# Side-chain changes in an antibody Fv designed against a Vibrio Mor family protein

The target, a Mor transcription activator family protein from Vibrio, has the sequence: MSKTKDGSAIFGVDNVSEKVANTLVSEEETKRWPEAVRQMYDLFKYELNSAGVDEKLALKLASAMCHHFGGMQVYLGRGKELQRLLRDLQIWNDFNGRNIHELIEKYDISYSGIYRIISRMRAREASKKASTQPSNAI

The starting antibody Fv has the sequence: VH: QVQLQESGPGLVAPSQSLSITCTVSGFSLTLYGVNWVRQPPGKGLEWLGMISRNDSTTYNSALKSRLSISKDNSKSQVFLKMNSLHTDDTARYYCAREEFQAMDYWGQGTTVTVSS VL: DIVLTQSPASLSASVGETVTITCRASGNISKFLAWYQQKQGKSPQLLVYYASNLADGVPSRFSGSGSGTQYSLKINSLQPDDFGSYYCQHGGDTTTFGGGTKLEIK

Backbone model:
Amino acid sequence: MSKTKDGSAIFGVDNVSEKVANTLVSEEETKRWPEAVRQMYDLFKYELNSAGVDEKLALKLASAMCHHFGGMQVYLGRGKELQRLLRDLQIWNDFNGRNIHELIEKYDISYSGIYRIISRMRAREASKKASTQPSNAI
Amino acid sequence: QVQLQESGPGLVAPSQSLSITCTVSGFSLTLYGVNWVRQPPGKGLEWLGMISRNDSTTYNSALKSRLSISKDNSKSQVFLKMNSLHTDDTARYYCAREEFQAMDYWGQGTTVTVSS
Amino acid sequence: DIVLTQSPASLSASVGETVTITCRASGNISKFLAWYQQKQGKSPQLLVYYASNLADGVPSRFSGSGSGTQYSLKINSLQPDDFGSYYCQHGGDTTTFGGGTKLEIK
């Protein structure tokens, strides 16, 4: 009996071999999974592929989610504050100093709205610089 | 607080190259772009080009073939290079901070005379 | 490239008068127009951005207006310190300046 070969934490992150972690599984193989786990795995595959990252990592991500959150009941809201932050970050990343007209049109926001967002993002970036420990958190 | 200061050669011979350094303080070049503007004696303002916070550059189309703008964020310096100088390039050269497609802070400027 | 035609090229006025300087663009610039004051021997200073917003520290006797291709700078109650040159500027893909207006106090 090779429990260590099975990796008793195989659906955590600790003992999953690189070969196993890089495996795509078929739709038939995922049918026995709880519906939430299968949908999560499919979502991870989609998002990884869309980002140009190897979608085979989805199995490892799904395993990590089950390990950390398995057996818990959580409410996942629509993320209004997250959506606002993501929009502001996207405006900031699109901003080059010359394209305010494009930003107004693309995001359907007034000049004063874009001005406030850019000013806020500059202050945020200046804050990160002053902390002497720049982070890759964005 | 916000300051920009130009440093250049003063006198340059025709056909040579001009290099001017803009040293900034009170703001970061990773957050603001910088423009270069010149003014011939007794004449109006002429935009030369700019460098954005993310290093993209744009230039006056009439001068583009002779201009290069670069920067060093860690030194808070922006550099203007202009090749193949003519006497018509005699002017006061300014750097100015970009703010929402306008220029809110200007350096004192440095005079460059192109004379044979 | 946008061309800005500024008028008048030169203007004389007395202290206390109200003056208006105009700037016409060769195409729609969507209010991306700024005004600068340059006193003799000094660097330009921003007065107005986005057609009508006063820069910090600029007296309220200065005002900008306009849209599309037609813009103006108005100076109420002209002061002795207001003489010098005035420039309009458009910032888009590239940047252009108007030819300037020299304001002389009578």
């Amino acid at each position: 009996m090779s429990k260590t070969k099975d990796g008793s934490a195989i659906f955590g992150v600790d003992n999953v071999s690189e070969k196993v972690a890089n495996t795509l599984v078929s739709e038939e193989e995922t049918k026995r999974w709880p519906e939430a786990v299968r949908q999560m795995y499919d979502l991870f595959k989609y998002e990884l592929n869309s980002a140009g990252v190897d979608e085979k990592l989805a199995l490892k991500l799904a395993s990590a989610m089950c390990h950390h959150f398995g057996g818990m009941q959580v409410y996942l809201g629509r993320g209004k504050e997250l959506q606002r932050l993501l929009r502001d970050l996207q405006i900031w990343n699109d901003f080059n100093g010359r394209n305010i007209h494009e930003l107004i049109e693309k995001y359907d926001i007034s000049y004063s709205g874009i001005y406030r967002i850019i000013s806020r993002m500059r202050a945020r970036e200046a804050s990160k610089k002053a902390s002497t420990q720049p982070s890759n958190a964005i | 607080q916000v300051q920009l200061q130009e440093s250049g050669p003063g006198l340059v011979a025709p056909s040579q190259s001009l290099s001017i350094t803009c040293t900034v303080s009170g703001f970061s070049l990773t957050l603001y772009g910088v423009n270069w503007v010149r003014q011939p004696p007794g004449k109006g303002l002429e935009w030369l080009g700019m460098i954005s916070r993310n290093d993209s550059t744009t230039y006056n189309s009439a001068l583009k073939s002779r201009l290069s703008i670069s920067k060093d964020n860690s030194k808070s310096q922006v550099f203007l290079k202009m090749n193949s100088l003519h006497t018509d390039d005699t002017a006061r050269y300014y750097c100015a901070r970009e703010e929402f497609q306008a220029m809110d802070y200007w350096g004192q400027g440095t005079t460059v005379t192109v004379s044979s | 490239d946008i061309v800005l035609t500024q008028s008048p090229a030169s203007l004389s006025a007395s202290v206390g008068e109200t003056v208006t300087i105009t700037c016409r663009a060769s195409g729609n610039i969507s209010k991306f127009l700024a005004w600068y004051q340059q006193k003799q021997g000094k660097s330009p200073q921003l007065l107005v951005y986005y057609a009508s917003n006063l820069a910090d520290g600029v007296p309220s006797r200065f005002s900008g207006s306009g849209s599309g291709t037609q813009y103006s700078l108005k100076i109420n109650s002209l002061q002795p310190d207001d003489f010098g040159s005035y420039y309009c500027q458009h910032g888009g893909d590239t940047t252009t300046f108007g030819g300037g207006t020299k304001l002389e106090i009578k």

The site centres on a target loop running from Phe95 to Asn99, which presents Arg98. Nearby helices supply Trp92, a largely hydrophobic patch formed by Ile100, Tyr111, Ile114, Tyr115 and Ile118, and the charged residues Arg122, Glu125 and Lys129.

Binder residues carry H: for the heavy chain or L: for the light chain, while target residues have no prefix. Numbering is sequential along each chain. All structures are predicted, and the binding outcomes are computed from them rather than measured. Each round modifies the template, the best design so far.

## Round 1

The variant with methionine in place of H:Phe100 shows improved predicted binding to the target. This CDR-H3 residue keeps Ile100, Tyr111 and Tyr115 but gives up Ile114 and Ile118. Meanwhile H:Glu99 settles against Tyr115, L:Tyr49 against Tyr111 and H:Leu31 against Arg122, suggesting that a flexible side chain lets its neighbours fit more closely. The change is carried forward.

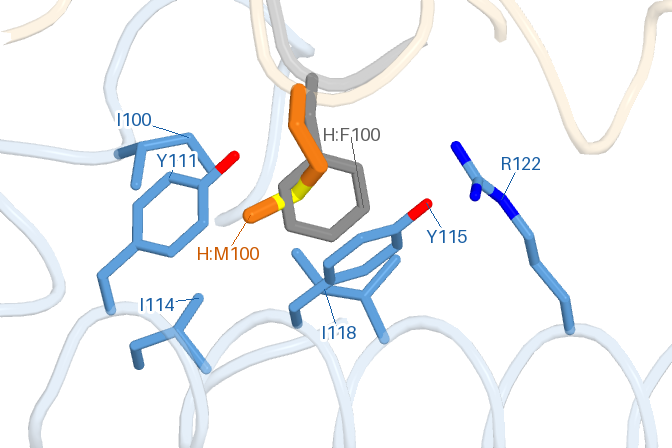
Methionine (orange) in place of H:Phe100 (gray), with target residues including Ile100, Tyr111 and Tyr115 in blue. The close-ups each come from a single predicted structure, whose polar contacts are dashed; the text counts only contacts that most of the models share.

## Round 2

The variant with phenylalanine in place of H:Tyr32 shows essentially unchanged modelled binding. Either ring lies against Arg122 from CDR-H1, so the hydroxyl appears dispensable. The template keeps tyrosine.

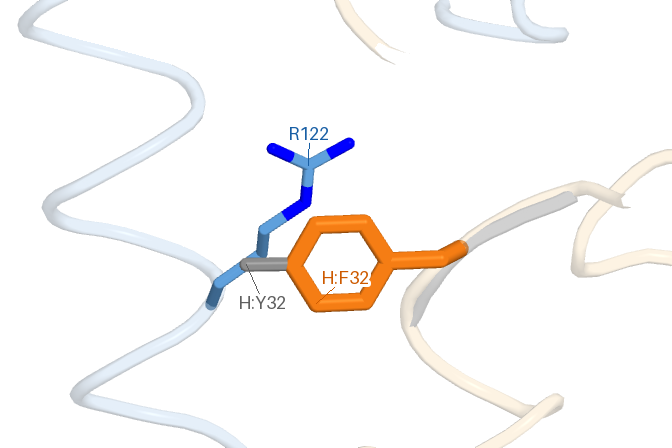
Phenylalanine in place of H:Tyr32, beside Arg122.

## Round 3

Glutamine in place of H:Leu31 weakens predicted affinity for the target. Leucine in CDR-H1 touches Trp92, Arg122 and Glu125, whereas glutamine engages only Arg122. New hydrogen bonds, from glutamine to the Arg122 backbone and from H:Thr30 to Glu125, apparently fail to repay the lost packing. Leucine stays.

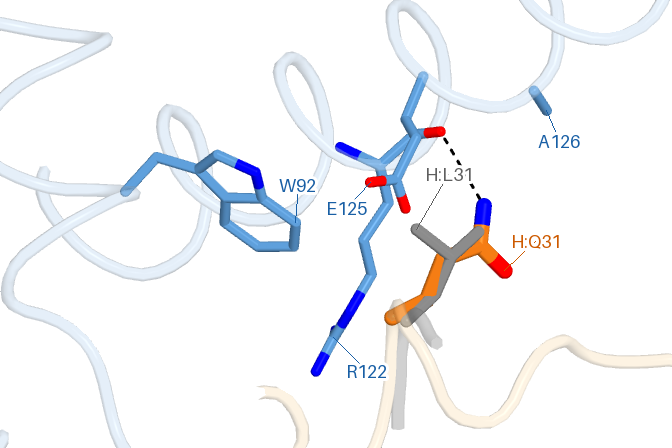
Glutamine in place of H:Leu31, with Trp92, Arg122, Glu125 and Ala126.

## Round 4

Histidine in place of H:Arg53 is computed to be affinity-enhancing. Arginine in CDR-H2 rests on Trp92 and hydrogen-bonds to its backbone. Histidine loses that bond but contacts Trp92, Phe95 and Asn96, so a compact ring may suit this partly aromatic surface. Elsewhere H:Leu31 leaves Trp92, and H:Gln101 gains a hydrogen bond to the Asn99 backbone. Histidine joins the template.

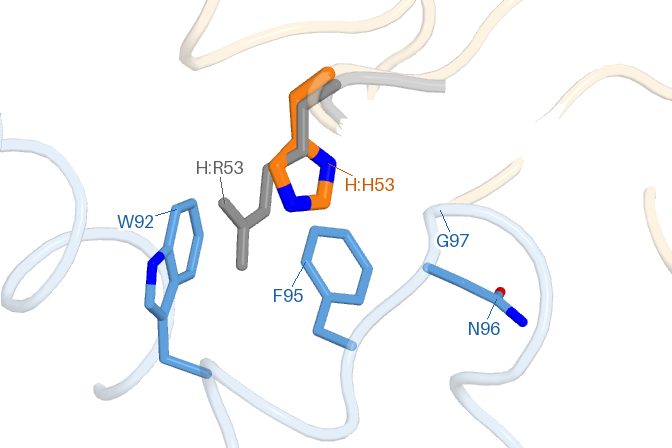
Histidine in place of H:Arg53, with Trp92, Phe95, Asn96 and Gly97.

## Round 5

Relative to the template, aspartate in place of H:Glu99 keeps predicted affinity near baseline. The shorter CDR-H3 acid preserves the salt bridge with Arg122, along with the hydrogen bond and packing at Tyr115. Either length seems adequate, and glutamate remains.

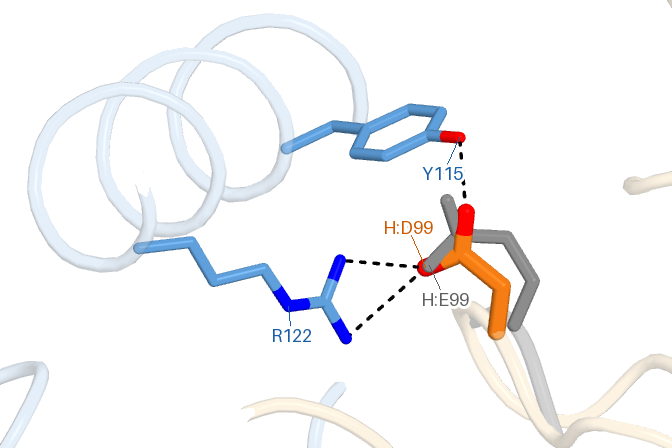
Aspartate in place of H:Glu99, with Tyr115 and Arg122.

## Round 6

The variant with phenylalanine in place of H:Met100 shows reduced predicted binding to the target. The restored ring regains Ile114 and Ile118, but H:Glu99 loses its packing against Tyr115, L:Tyr49 leaves Tyr111, and H:Gln101 loses its bond to Asn99. As in round 1, the ring's wider reach appears to cost its neighbours. Methionine is retained.

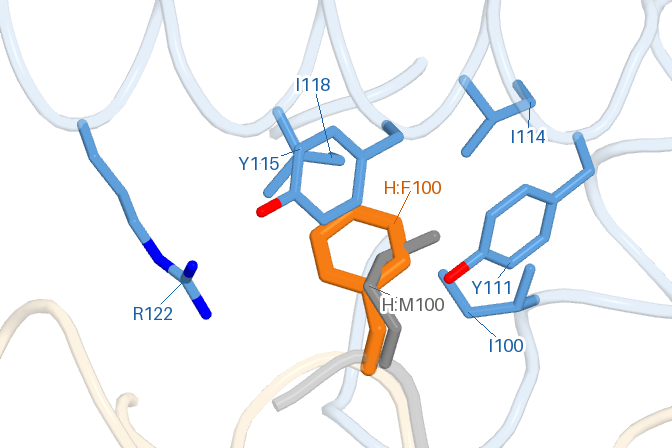
Phenylalanine in place of H:Met100, with Ile100, Tyr111, Ile114, Tyr115 and Ile118.

## Round 7

The variant with glutamate in place of H:Ser28 shows about the same computed binding. Serine in CDR-H1 only grazes Lys129, while glutamate forms a salt bridge with it. At the edge of the site, such a pair may gain little over solvation by water. The change is not kept.

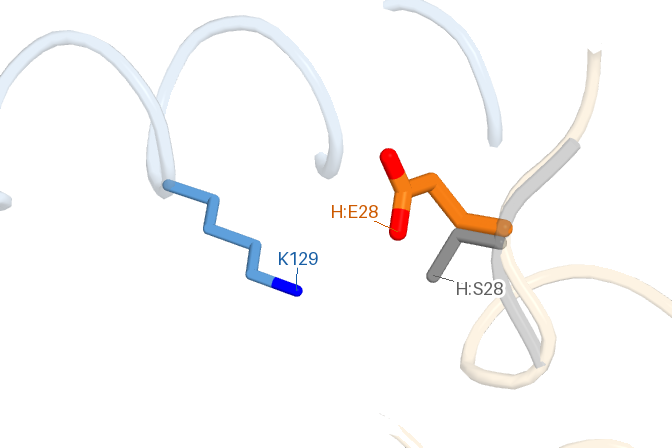
Glutamate in place of H:Ser28, beside Lys129.

## Round 8

Lysine in place of H:Asn54, tyrosine in place of H:Ser56 and aspartate in place of H:Glu98 together improve predicted affinity. The two CDR-H2 positions have little or no steady contact beforehand. Both now lie against Asn96, lysine hydrogen-bonds to the Asn93 backbone, and H:Ser52 gains a bond to the Asn96 backbone. In CDR-H3, aspartate preserves the salt bridge with Arg98. Fuller coverage of the target loop is a plausible explanation, though no single change can be credited. All three enter the template.

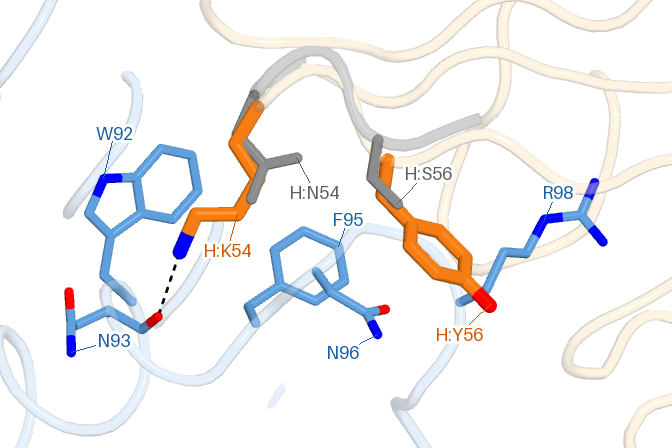
Lysine in place of H:Asn54 and tyrosine in place of H:Ser56, with Asn93, Phe95 and Asn96.

## Round 9

Histidine in place of H:Ser52 is predicted to be affinity-reducing. It keeps serine's bond to the Asn96 backbone and adds packing against Asn96 and Arg98, while H:Leu31 regains Trp92 and H:Lys54 bonds to the Phe95 backbone. Against these gains, H:Gln101 loses its bond to Asn99. Crowding within CDR-H2 is possible, but the contacts do not clearly explain the result. Serine stays.

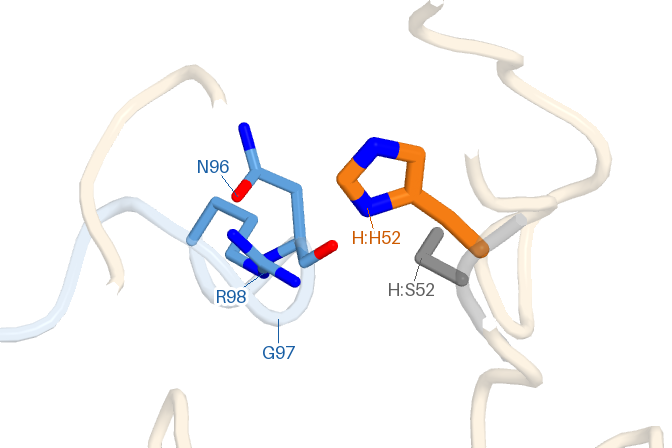
Histidine in place of H:Ser52, with Asn96, Gly97 and Arg98.

## Round 10

Compared with the template, aspartate in place of H:Asn35 holds modelled affinity at about baseline. The hydrogen bond from this CDR-H1 position to Arg98 becomes a salt bridge. Arg98 already pairs with H:Asp98, so a second acid may add little. Asparagine is retained.

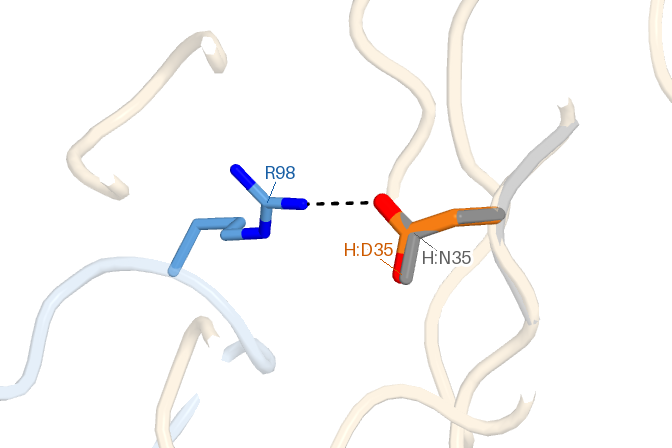
Aspartate in place of H:Asn35, beside Arg98.

## Round 11

The variant with methionine in place of L:Asn53 shows essentially unchanged predicted binding to the target. Both residues merely brush Tyr111, and methionine also skims Ser112, so this CDR-L2 position seems peripheral. Added packing between H:Tyr56 and Arg98 brings no evident benefit, and the template stands.

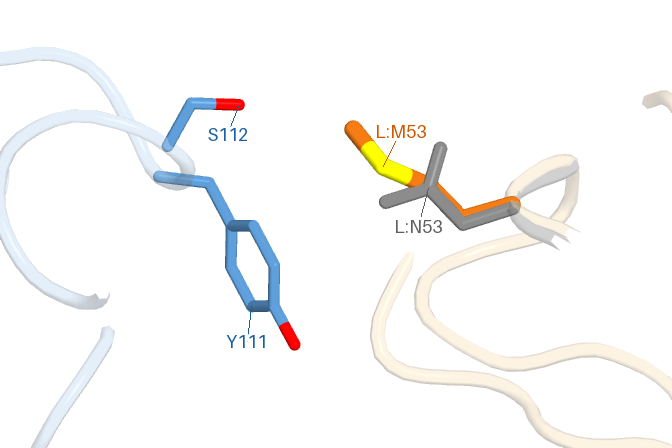
Methionine in place of L:Asn53, with Tyr111 and Ser112.

## Round 12

The variant with asparagine in place of L:Asp93 shows much the same modelled binding. Acid and amide alike make only marginal contact with Arg98, suggesting that this CDR-L3 charge matters little. Aspartate remains.

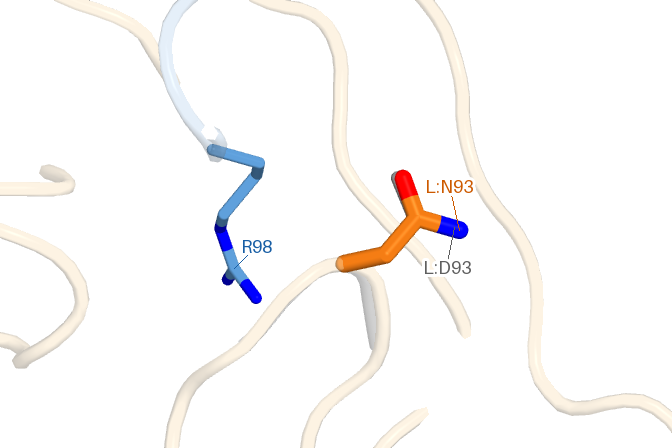
Asparagine in place of L:Asp93, near Arg98.

## Round 13

Arginine in place of L:Tyr50 weakens computed affinity for the target. The CDR-L2 position still meets Tyr111, and H:Met100 now reaches Ile114 and Ile118. However, the contacts of H:Glu99, H:Gln101 and L:Tyr49 that disappear in round 6 are lost again. A flexible cation may support this patch less well than an aromatic ring. Tyrosine stays.

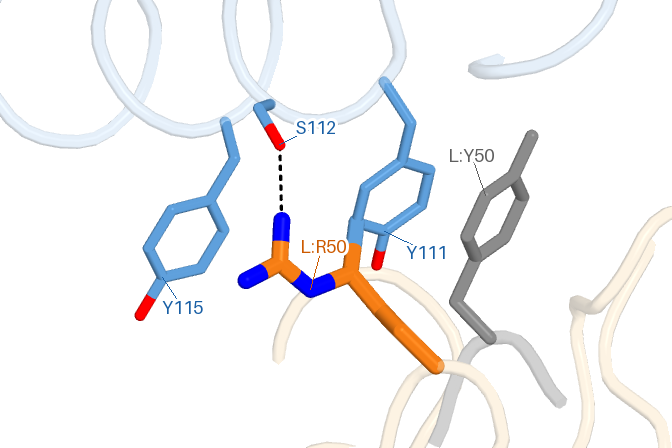
Arginine in place of L:Tyr50, with Tyr111, Ser112 and Tyr115.

## Round 14

Leucine in place of H:Tyr32, arginine in place of L:Ser30 and isoleucine in place of L:Tyr50 are jointly predicted to be affinity-reducing. Leucine retains Arg122, isoleucine retains Tyr111, and arginine in CDR-L1 turns a glancing contact with His101 into packing. Yet L:Tyr49 loses both Tyr111 and Tyr115, and H:Glu99 no longer packs against Tyr115. Removing the rings may loosen the fit, although the individual effects cannot be separated. None is kept.

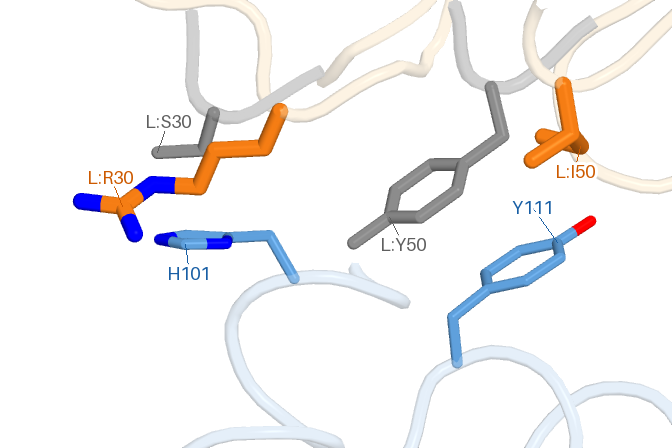
Arginine in place of L:Ser30 and isoleucine in place of L:Tyr50, with His101 and Tyr111.

## Round 15

With the template as the baseline, arginine in place of H:Gln101 lowers predicted affinity. Both CDR-H3 side chains lie against Arg98 and Ile100, but glutamine's hydrogen bonds to the backbone of Asn99 and Ile100 give way to bonding with the Arg98 backbone. L:Phe32 also loses His101, although H:Tyr56 gains Arg98 and H:Met100 gains Ile114. An amide, able to donate and accept hydrogen bonds, probably suits this backbone better than a cation beside Arg98. Glutamine remains.

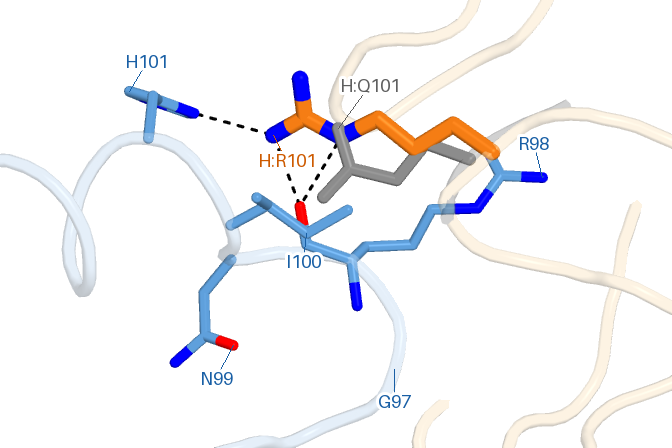
Arginine in place of H:Gln101, with Arg98, Asn99, Ile100 and His101.

## Round 16

The variant with aspartate in place of L:Gly92 shows roughly unchanged computed binding to the target. This CDR-L3 residue bonds to Arg98 through its own backbone, which may explain why adding a side chain has little effect. The template keeps glycine.

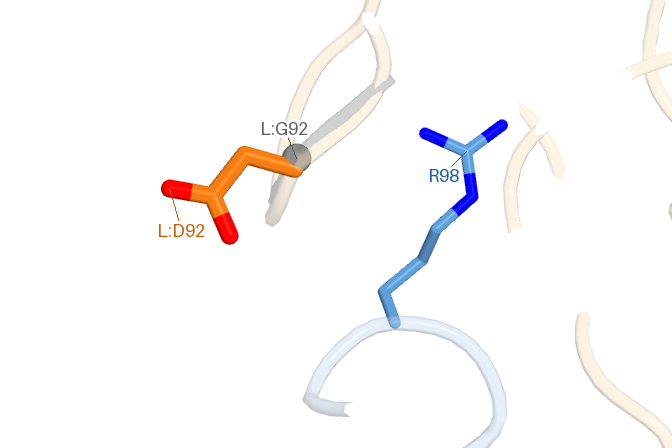
Aspartate in place of L:Gly92, beside Arg98.

## Round 17

The variant with glutamine in place of H:Asp98, phenylalanine in place of L:Tyr50 and serine in place of L:Thr95 shows poorer predicted binding. Phenylalanine still meets Tyr111 and serine still bonds to Arg98, but glutamine trades the Arg98 salt bridge for a hydrogen bond and packing. H:Gln101 stops packing against Arg98 and shifts its bonding from the backbone of Asn99 and Ile100 to that of Arg98. H:Tyr56 and L:Asp93 also gain contacts with Arg98. The lost charge pair may contribute, though it is not tested alone. The changes are discarded.

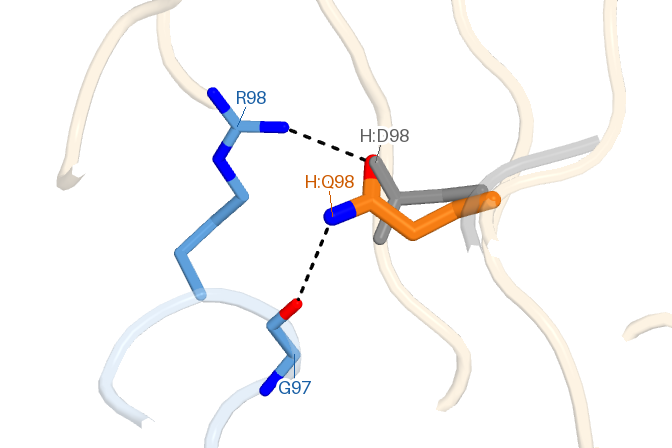
Glutamine in place of H:Asp98, with Gly97 and Arg98.

## The resulting design and the preferences of the site

The best design overall is the template from round 8: VH: QVQLQESGPGLVAPSQSLSITCTVSGFSLTLYGVNWVRQPPGKGLEWLGMISHKDYTTYNSALKSRLSISKDNSKSQVFLKMNSLHTDDTARYYCARDEMQAMDYWGQGTTVTVSS VL: DIVLTQSPASLSASVGETVTITCRASGNISKFLAWYQQKQGKSPQLLVYYASNLADGVPSRFSGSGSGTQYSLKINSLQPDDFGSYYCQHGGDTTTFGGGTKLEIK

It carries H:His53, H:Lys54, H:Tyr56, H:Asp98 and H:Met100. Its predicted binding is far better than that of the starting design, although confidence in the modelled interface is moderate.

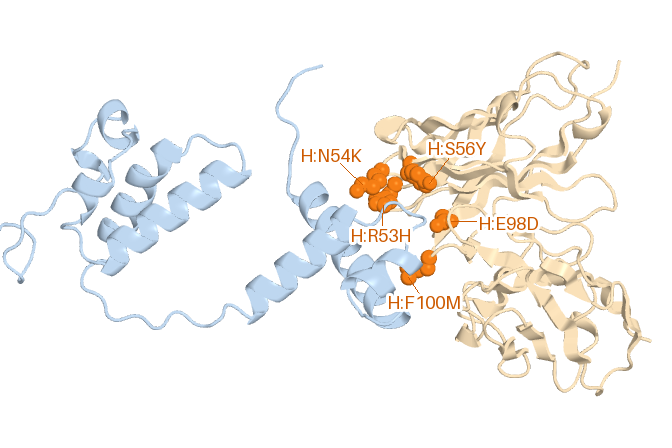
The final complex, with the target in pale blue, the binder in pale orange and side chains that differ from the start as orange spheres.

Around Arg98, the predictions favor an acid at H:98, accompanied by H:Asn35, H:Met50, L:Thr95 and the backbone of L:Gly92, with glutamine at H:101 bonding to the adjacent target backbone. Along Trp92 to Asn96, they favor histidine at H:53 and a small serine at H:52. Lysine at H:54 and tyrosine at H:56 are supported only as a set with aspartate at H:98.

On the hydrophobic patch, the models prefer methionine to phenylalanine at H:100, alongside the rings of L:Phe32, L:Tyr49 and L:Tyr50. Arg122 is served by leucine at H:31, tyrosine or phenylalanine at H:32, and either acid at H:99.

The predictions argue against arginine at H:101 or L:50, glutamine at H:31 and histidine at H:52, and they give no clear reward for extra salt bridges from H:28 or H:35. Added contacts appear most useful when they preserve the packing around Tyr111 and Tyr115 and the hydrogen bonds to the backbone of Asn99 and Ile100.